Mutating a nanobody against CsgC

The target is the curli assembly protein CsgC from Hyphomicrobiales.

Target sequence: MRHAAALLVGLAAACGAGDAVAQDGGAVATPSIAIVPTEAGVQITASAVGLGVAEIEGSVEIDRTGGSGTVTTRQNRTLKLSAGQSQDIARTALSLAKGDRISIRVVLRQGGRVVGKAEVSSGEP

Starting nanobody, numbered sequentially along the chain: QVQLQESGGGLVQPGGSLRLSCAASGRTSGLIATSWFRQAPGKEREFVATAFWGIDYNFYADSVQGRFTVSRDNAKNTVYLQMNSLKPEDTAVYYCAIGPGYSIGGGYPYWGQGTQVTVSS

Backbone model:
């Protein structure tokens, strides 16, 4: 199975992009999270991929918790998408110290209704 | 240029454990993230877990957090997925993928062929 084919099909919401929420009216977009290591931590990009022409609101919440406390970032963006088009909701750089945990939650909404979610978190080895 | 081979799948009872392996061969320079995905019949492929080269953090889908553990043996170019407390809902073909970064969207340049995991009594 090729990742590109999975991204182009109307089922891309479930193919590695995080779970699409089952909802009336069908899936309109799928959330995506990319994480790239940096020298001091990670860069996190939350995005949405359109399953057709749609206007959606993307929301990203990132929590970093650790020995010195919790840092939370929240960002929202309205996106106009076409089929197969990816647009960023937010790009966030975070430092990481040993023992820190990261939780990332992406929610896509259309007309206030949740149409997609992706939730990932770091775990202990 | 890079080939991935999954192994370790099989039939297991609910509550049981399996360890999957993803062995990489070929040139892996610049490839820093190995991810596991799974696809059940009639369902979309979904992200399971990622291991990174060079940092102490792994990432997990919330549905497997606390039950699955990913690890690496760099000398063998192999990533493992330890699956504990298996449930029938974990039944799927499991795929590994490797790339220059993590993406839960599945935009990886290299994928394995898959290994079947079946959890049933």

Every structure and every change in binding described here is a prediction, and none has been measured.

1. Is F59H bad news for binding? Yes, binding is predicted to suffer. In the starting design, our first reference, Phe59 of CDR2 rests against the target's Ile35, Ile102, Ser121 and Ser122. Histidine is smaller and more polar, so it probably suits the isoleucines less well. The mutant cannot be placed reliably on the target, which leaves this an inference. Phe59 stays.

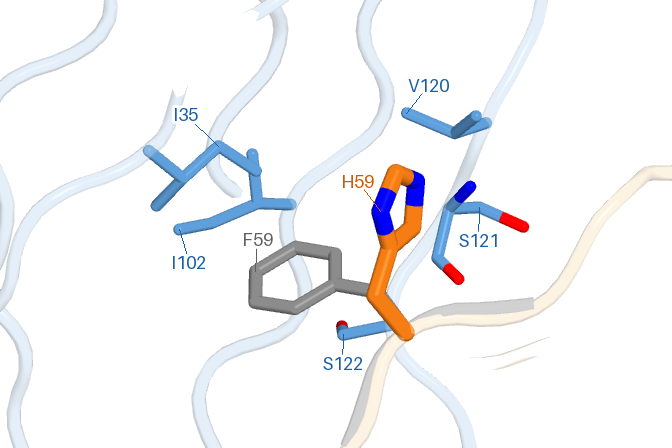
F59H laid onto the reference pose near target Ile35, Ile102 and Ser121, with the old side chain gray, the new one orange and target residues blue. These views use one predicted model apiece and draw its polar contacts as dashes; the discussion ignores those that don't recur across predictions.

2. True or false: with Y102F, the nanobody binds less well than the reference? False; it is predicted to bind better. Tyr102 in CDR3 lies along target Ile33, Ala34 and Ile35, and its backbone hydrogen-bonds to that of Ile35. Phenylalanine keeps the bond and, in a shifted pose, touches only Ile35. Losing the hydroxyl may suit this nonpolar stretch of strand, though the contacts alone do not explain the gain. This mutant becomes the reference.

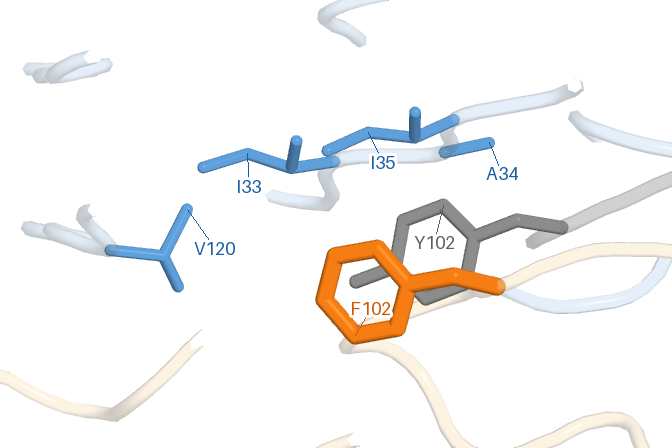
Y102F beside target Ile33, Ala34, Ile35 and Val120.

3. What is the expected effect of I104T? It is expected to enhance binding. Ile104, also in CDR3, contacts target Ser32, Ile33 and Val120 and pairs with Ile33 backbone to backbone. Threonine gives up Ser32 and Val120, but keeps the pairing and the contact with Ile33, and its hydroxyl adds a hydrogen bond to that residue's backbone. A small polar side chain that helps fasten the strand seems worth more than the lost bulk. I104T is carried forward.

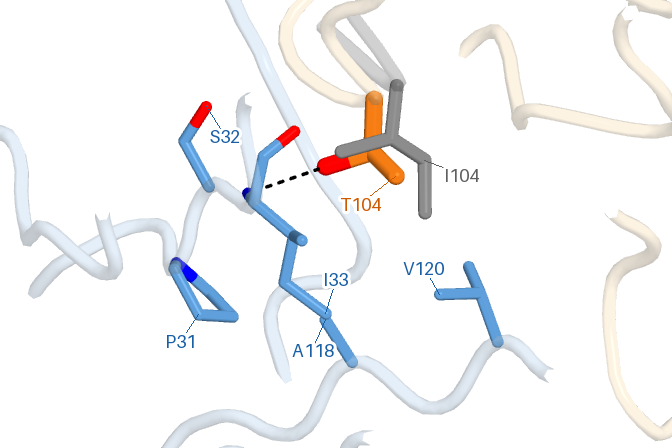
I104T with target Ser32, Ile33 and Val120.

4. Is T104H favorable or unfavorable? Strongly unfavorable, by the prediction. The hydroxyl that bonded to the backbone of target Ile33 is gone, and no dependable pose emerges. Isoleucine also lacked that hydroxyl yet was accommodated, so shape may matter too: threonine and isoleucine both branch close to the backbone and favor strands, whereas histidine carries a broad ring. Thr104 remains.

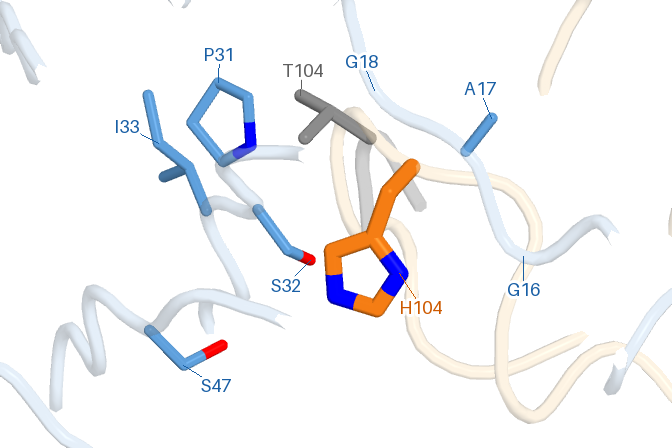
T104H laid onto the reference pose near target Pro31, Ser32 and Ile33.

5. Does F102S raise, lower or preserve binding? It is predicted to lower it sharply. In the current reference, the nanobody's Phe102 leans on target Ile35 and Val120 and bonds to the Ile35 backbone. Serine could in principle make the same backbone bond, but offers almost no nonpolar surface, and the mutant finds no convincing position. The pairing probably needs a hydrophobic side chain to support it, so Phe102 is retained.

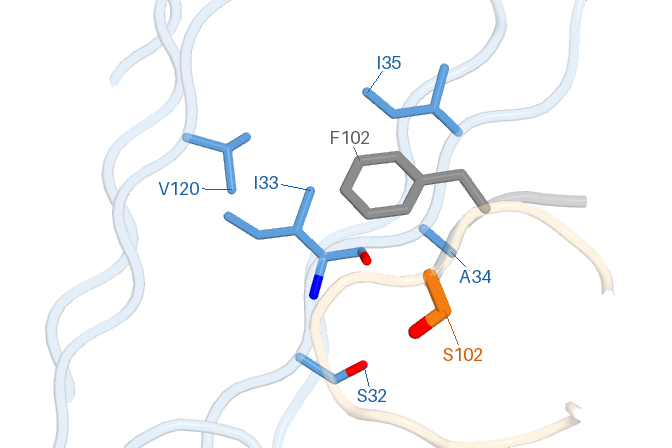
F102S laid onto the reference pose beside target Ile33, Ile35 and Val120.

6. How does the Y57E mutant bind compared with the reference? More weakly, the prediction says. Tyr57 of CDR2 sits against Leu96 in a target loop and hydrogen-bonds to the backbone at Ala97 and Asp100. Glutamate keeps only Leu96, and its negative charge is plausibly unwelcome near Asp100. As the pose shifts, the nanobody's Asn58 reaches target Pro125, Tyr60 bonds to the Glu124 backbone and Asp62 bonds to Ser121, while Ser103 loses its bond to target Ser32. The gains evidently do not compensate, and the reference stands.

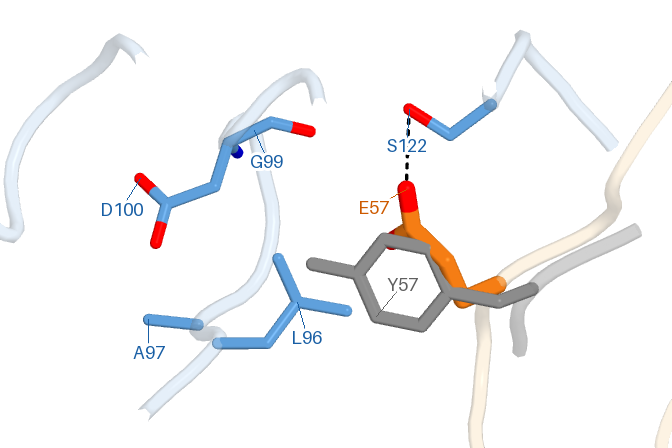
Y57E facing target Leu96, Ala97 and Asp100.

7. Does S103Y spell trouble for binding? Yes, the modelled binding weakens. Ser103 in CDR3 hydrogen-bonds to target Ser32; tyrosine trades that bond for contact with Ala34, and the pose moves. The lost bond may contribute, or the large ring may disturb the neighboring residues that pair with the target strand. We keep Ser103.

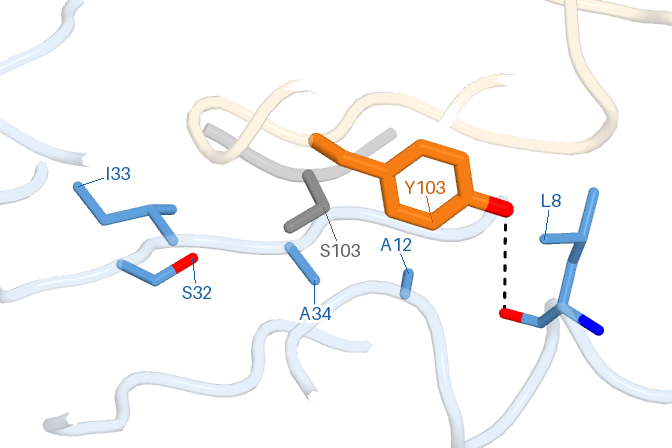
S103Y near target Ser32, Ile33 and Ala34.

8. True or false: G101M leaves the nanobody binding less well? False; it is predicted to bind about as well. Gly101 in CDR3 only grazes target Ile35, whereas methionine reaches Ala34 and Val36. Meanwhile, the bond from the nanobody's Ser103 to target Ser32 disappears. Perhaps gain and loss cancel, or perhaps neither matters much. The reference keeps its glycine.

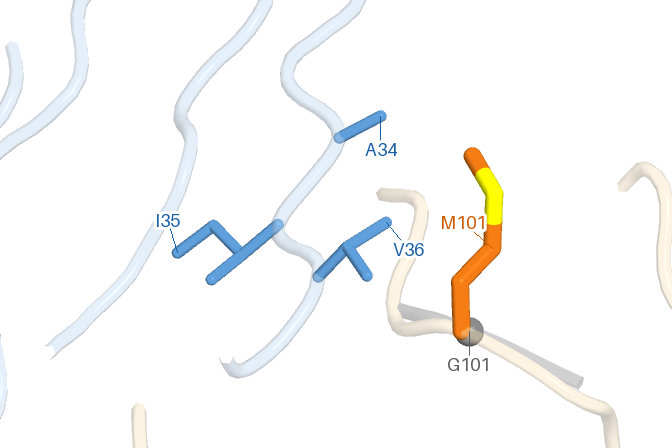
G101M alongside target Ala34, Ile35 and Val36.

9. In short, what should we expect from Y57F? Stronger predicted binding. Removing the hydroxyl removes the hydrogen bonds to the backbone of target Ala97 and Asp100, but the pose adjusts and the ring now nestles against both residues as well as Leu96. Those bonds may have done little more than repay the cost of taking the hydroxyl out of water. Y57F joins the reference.

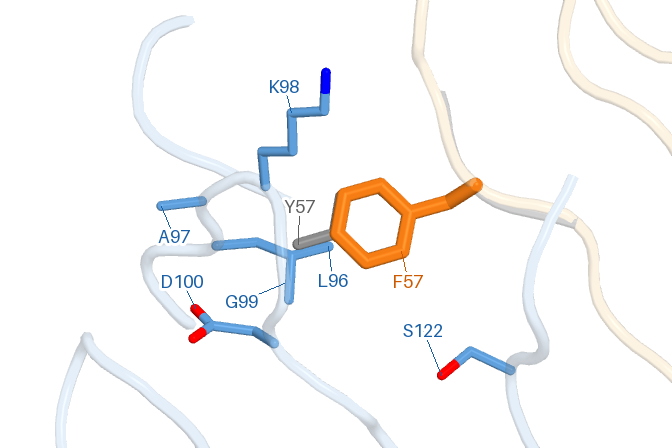
Y57F at the target loop containing Leu96, Ala97 and Asp100.

10. Is I32L/F102L favorable or unfavorable? It is computed to be favorable. In CDR1, Leu32 touches target Pro37 just as isoleucine did. In CDR3, Leu102 keeps both the contact and the backbone bond with target Ile35, so an aromatic ring is not required there. The pose shifts, but the partners are unchanged and do not explain the improvement. Neither mutation can be credited alone, and both go forward.

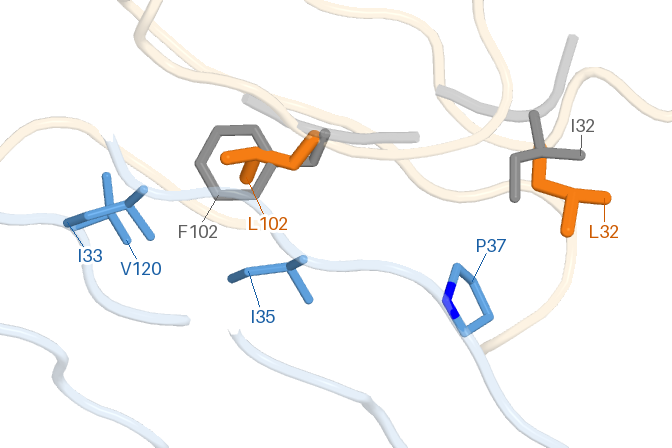
I32L/F102L with target Ile33, Ile35, Pro37 and Val120.

11. Will F57M raise, lower or preserve binding? It roughly preserves it in the model. Phe57 covers target Leu96, Ala97 and Asp100. With a shift in pose, the flexible methionine keeps Leu96 and Asp100, leaves Ala97, and reaches the target's Ile102 and Ser122. One set of nonpolar contacts apparently substitutes for another, and Phe57 stays.

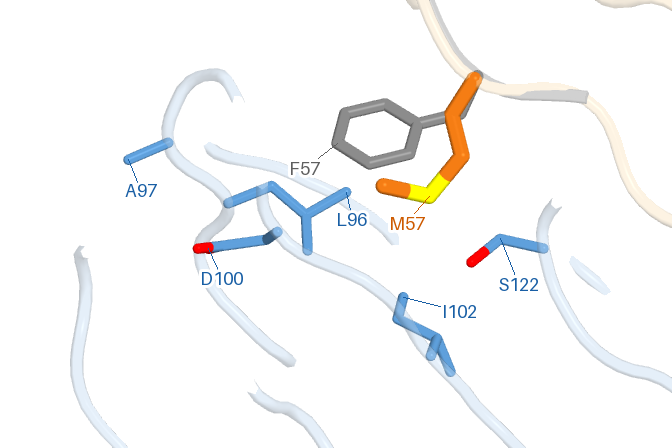
F57M among target Leu96, Ala97, Asp100, Ile102 and Ser122.

12. How does the F57D mutant compare with the reference? It is predicted to bind far more weakly. A short, charged side chain replaces the ring that covered target Leu96, Ala97 and Asp100, and no trustworthy pose is found. Recall glutamate at this position: both acids fare poorly, consistent with repulsion from Asp100 and the loss of nonpolar surface. The reference is unchanged.

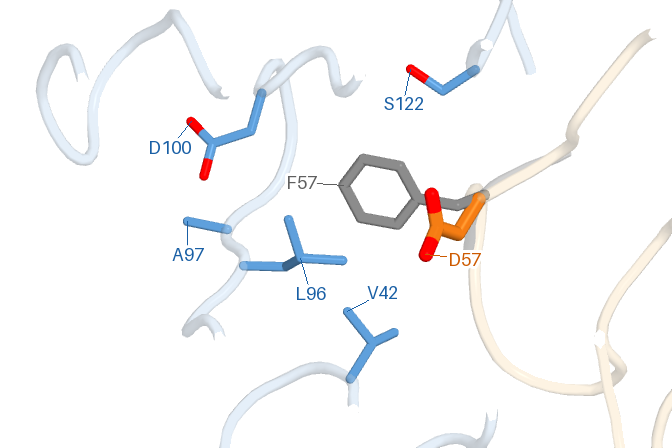
F57D laid onto the reference pose near target Leu96, Ala97 and Asp100.

13. Is F57I bad news, then? No, the predicted news is neutral. Isoleucine holds on to target Leu96 and exchanges Ala97 and Asp100 for the target's Ile102 and Ser122. As with methionine, a hydrophobic side chain seems to serve without being aromatic. It brings no clear advantage, so we keep Phe57.

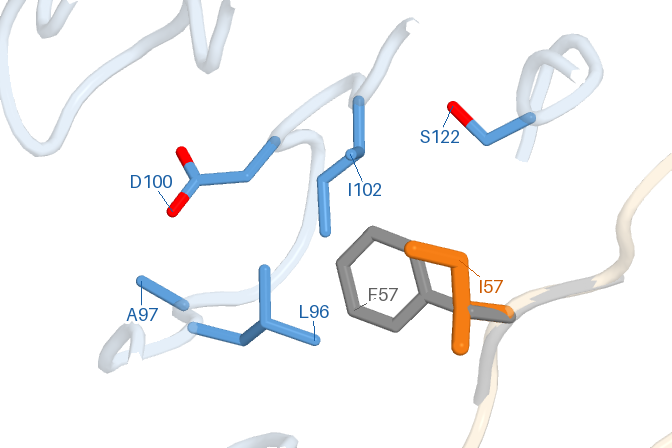
F57I near target Leu96, Ile102 and Ser122.

14. True or false: with F57H, binding falls below that of the reference? False; the computed binding is about the same. The pose shifts, and histidine keeps the contact with target Leu96 while replacing phenylalanine's other contacts with hydrogen bonds to the Ala97 and Asp100 backbone. Tyrosine made those bonds too, and in neither case do they give an edge over phenylalanine. This site seems to tolerate a polar ring, but Phe57 remains.

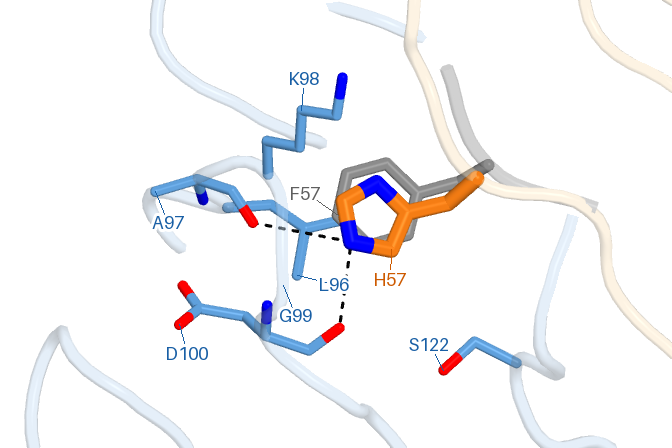
F57H beside target Leu96, Ala97 and Asp100.

15. What effect should we expect from F59P? It is expected to diminish binding. Where Phe59 pressed against target Ile35, Ile102, Ser121 and Ser122, proline merely brushes Ile35, Val120, Ser121 and Ser122. The pose shifts, and the nanobody's Phe57 leaves target Ala97 and Asp100 for Ile35, Ile102 and Ser122, as if filling the vacancy. Together with the histidine result, this suggests a need for a large hydrophobic side chain, though proline may also strain the backbone. Phe59 stays.

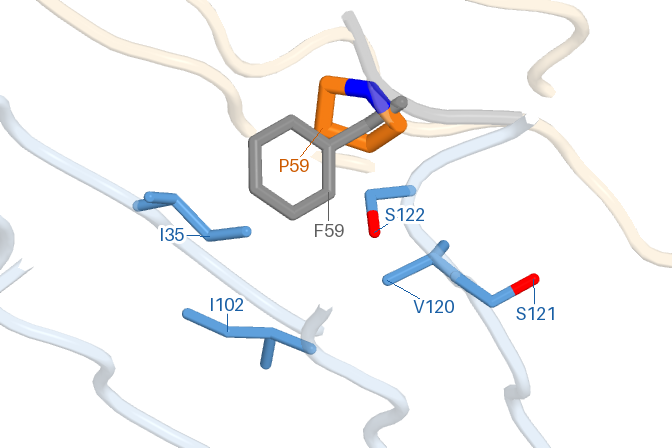
F59P with target Ile35, Ile102, Val120, Ser121 and Ser122.

The best design overall is the tenth mutant, which carries I32L/Y57F/Y102L/I104T relative to the start. It is predicted to bind far better than the starting nanobody, with a confidently modelled interface.

Final sequence: QVQLQESGGGLVQPGGSLRLSCAASGRTSGLLATSWFRQAPGKEREFVATAFWGIDFNFYADSVQGRFTVSRDNAKNTVYLQMNSLKPEDTAVYYCAIGPGLSTGGGYPYWGQGTQVTVSS

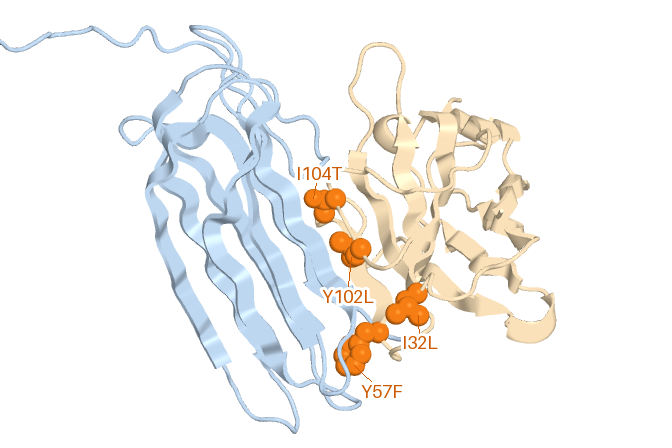
The final complex, with the target pale blue, the nanobody pale orange and the side chains that differ from the start as orange spheres.

So what does this target want from a binder? The predictions favor backbone pairing at two sites. The nanobody's Leu102 and Thr104 pair with target Ile35 and Ile33, while its Asn58 and Tyr60 pair with target Gly123 and Ser121. Around these, the nanobody's Leu32 and Phe52 meet target Pro37, and its Phe47 meets Val120. Of these supporting residues, only position 32 was varied, and never alone.

Among the nanobody's side chains, the predictions favor phenylalanine at 59, a sizable hydrophobic residue such as leucine or phenylalanine at 102, and threonine at 104, where the hydroxyl reaches the target backbone. Position 57 is more forgiving: phenylalanine, methionine, isoleucine and histidine do about equally well against the Leu96 loop. Serine is preferred to tyrosine at 103, and methionine at 101 adds nothing clear. The changes predicted to cost binding, and so to avoid, also include an acid at 57, histidine or proline at 59, serine at 102 and histidine at 104.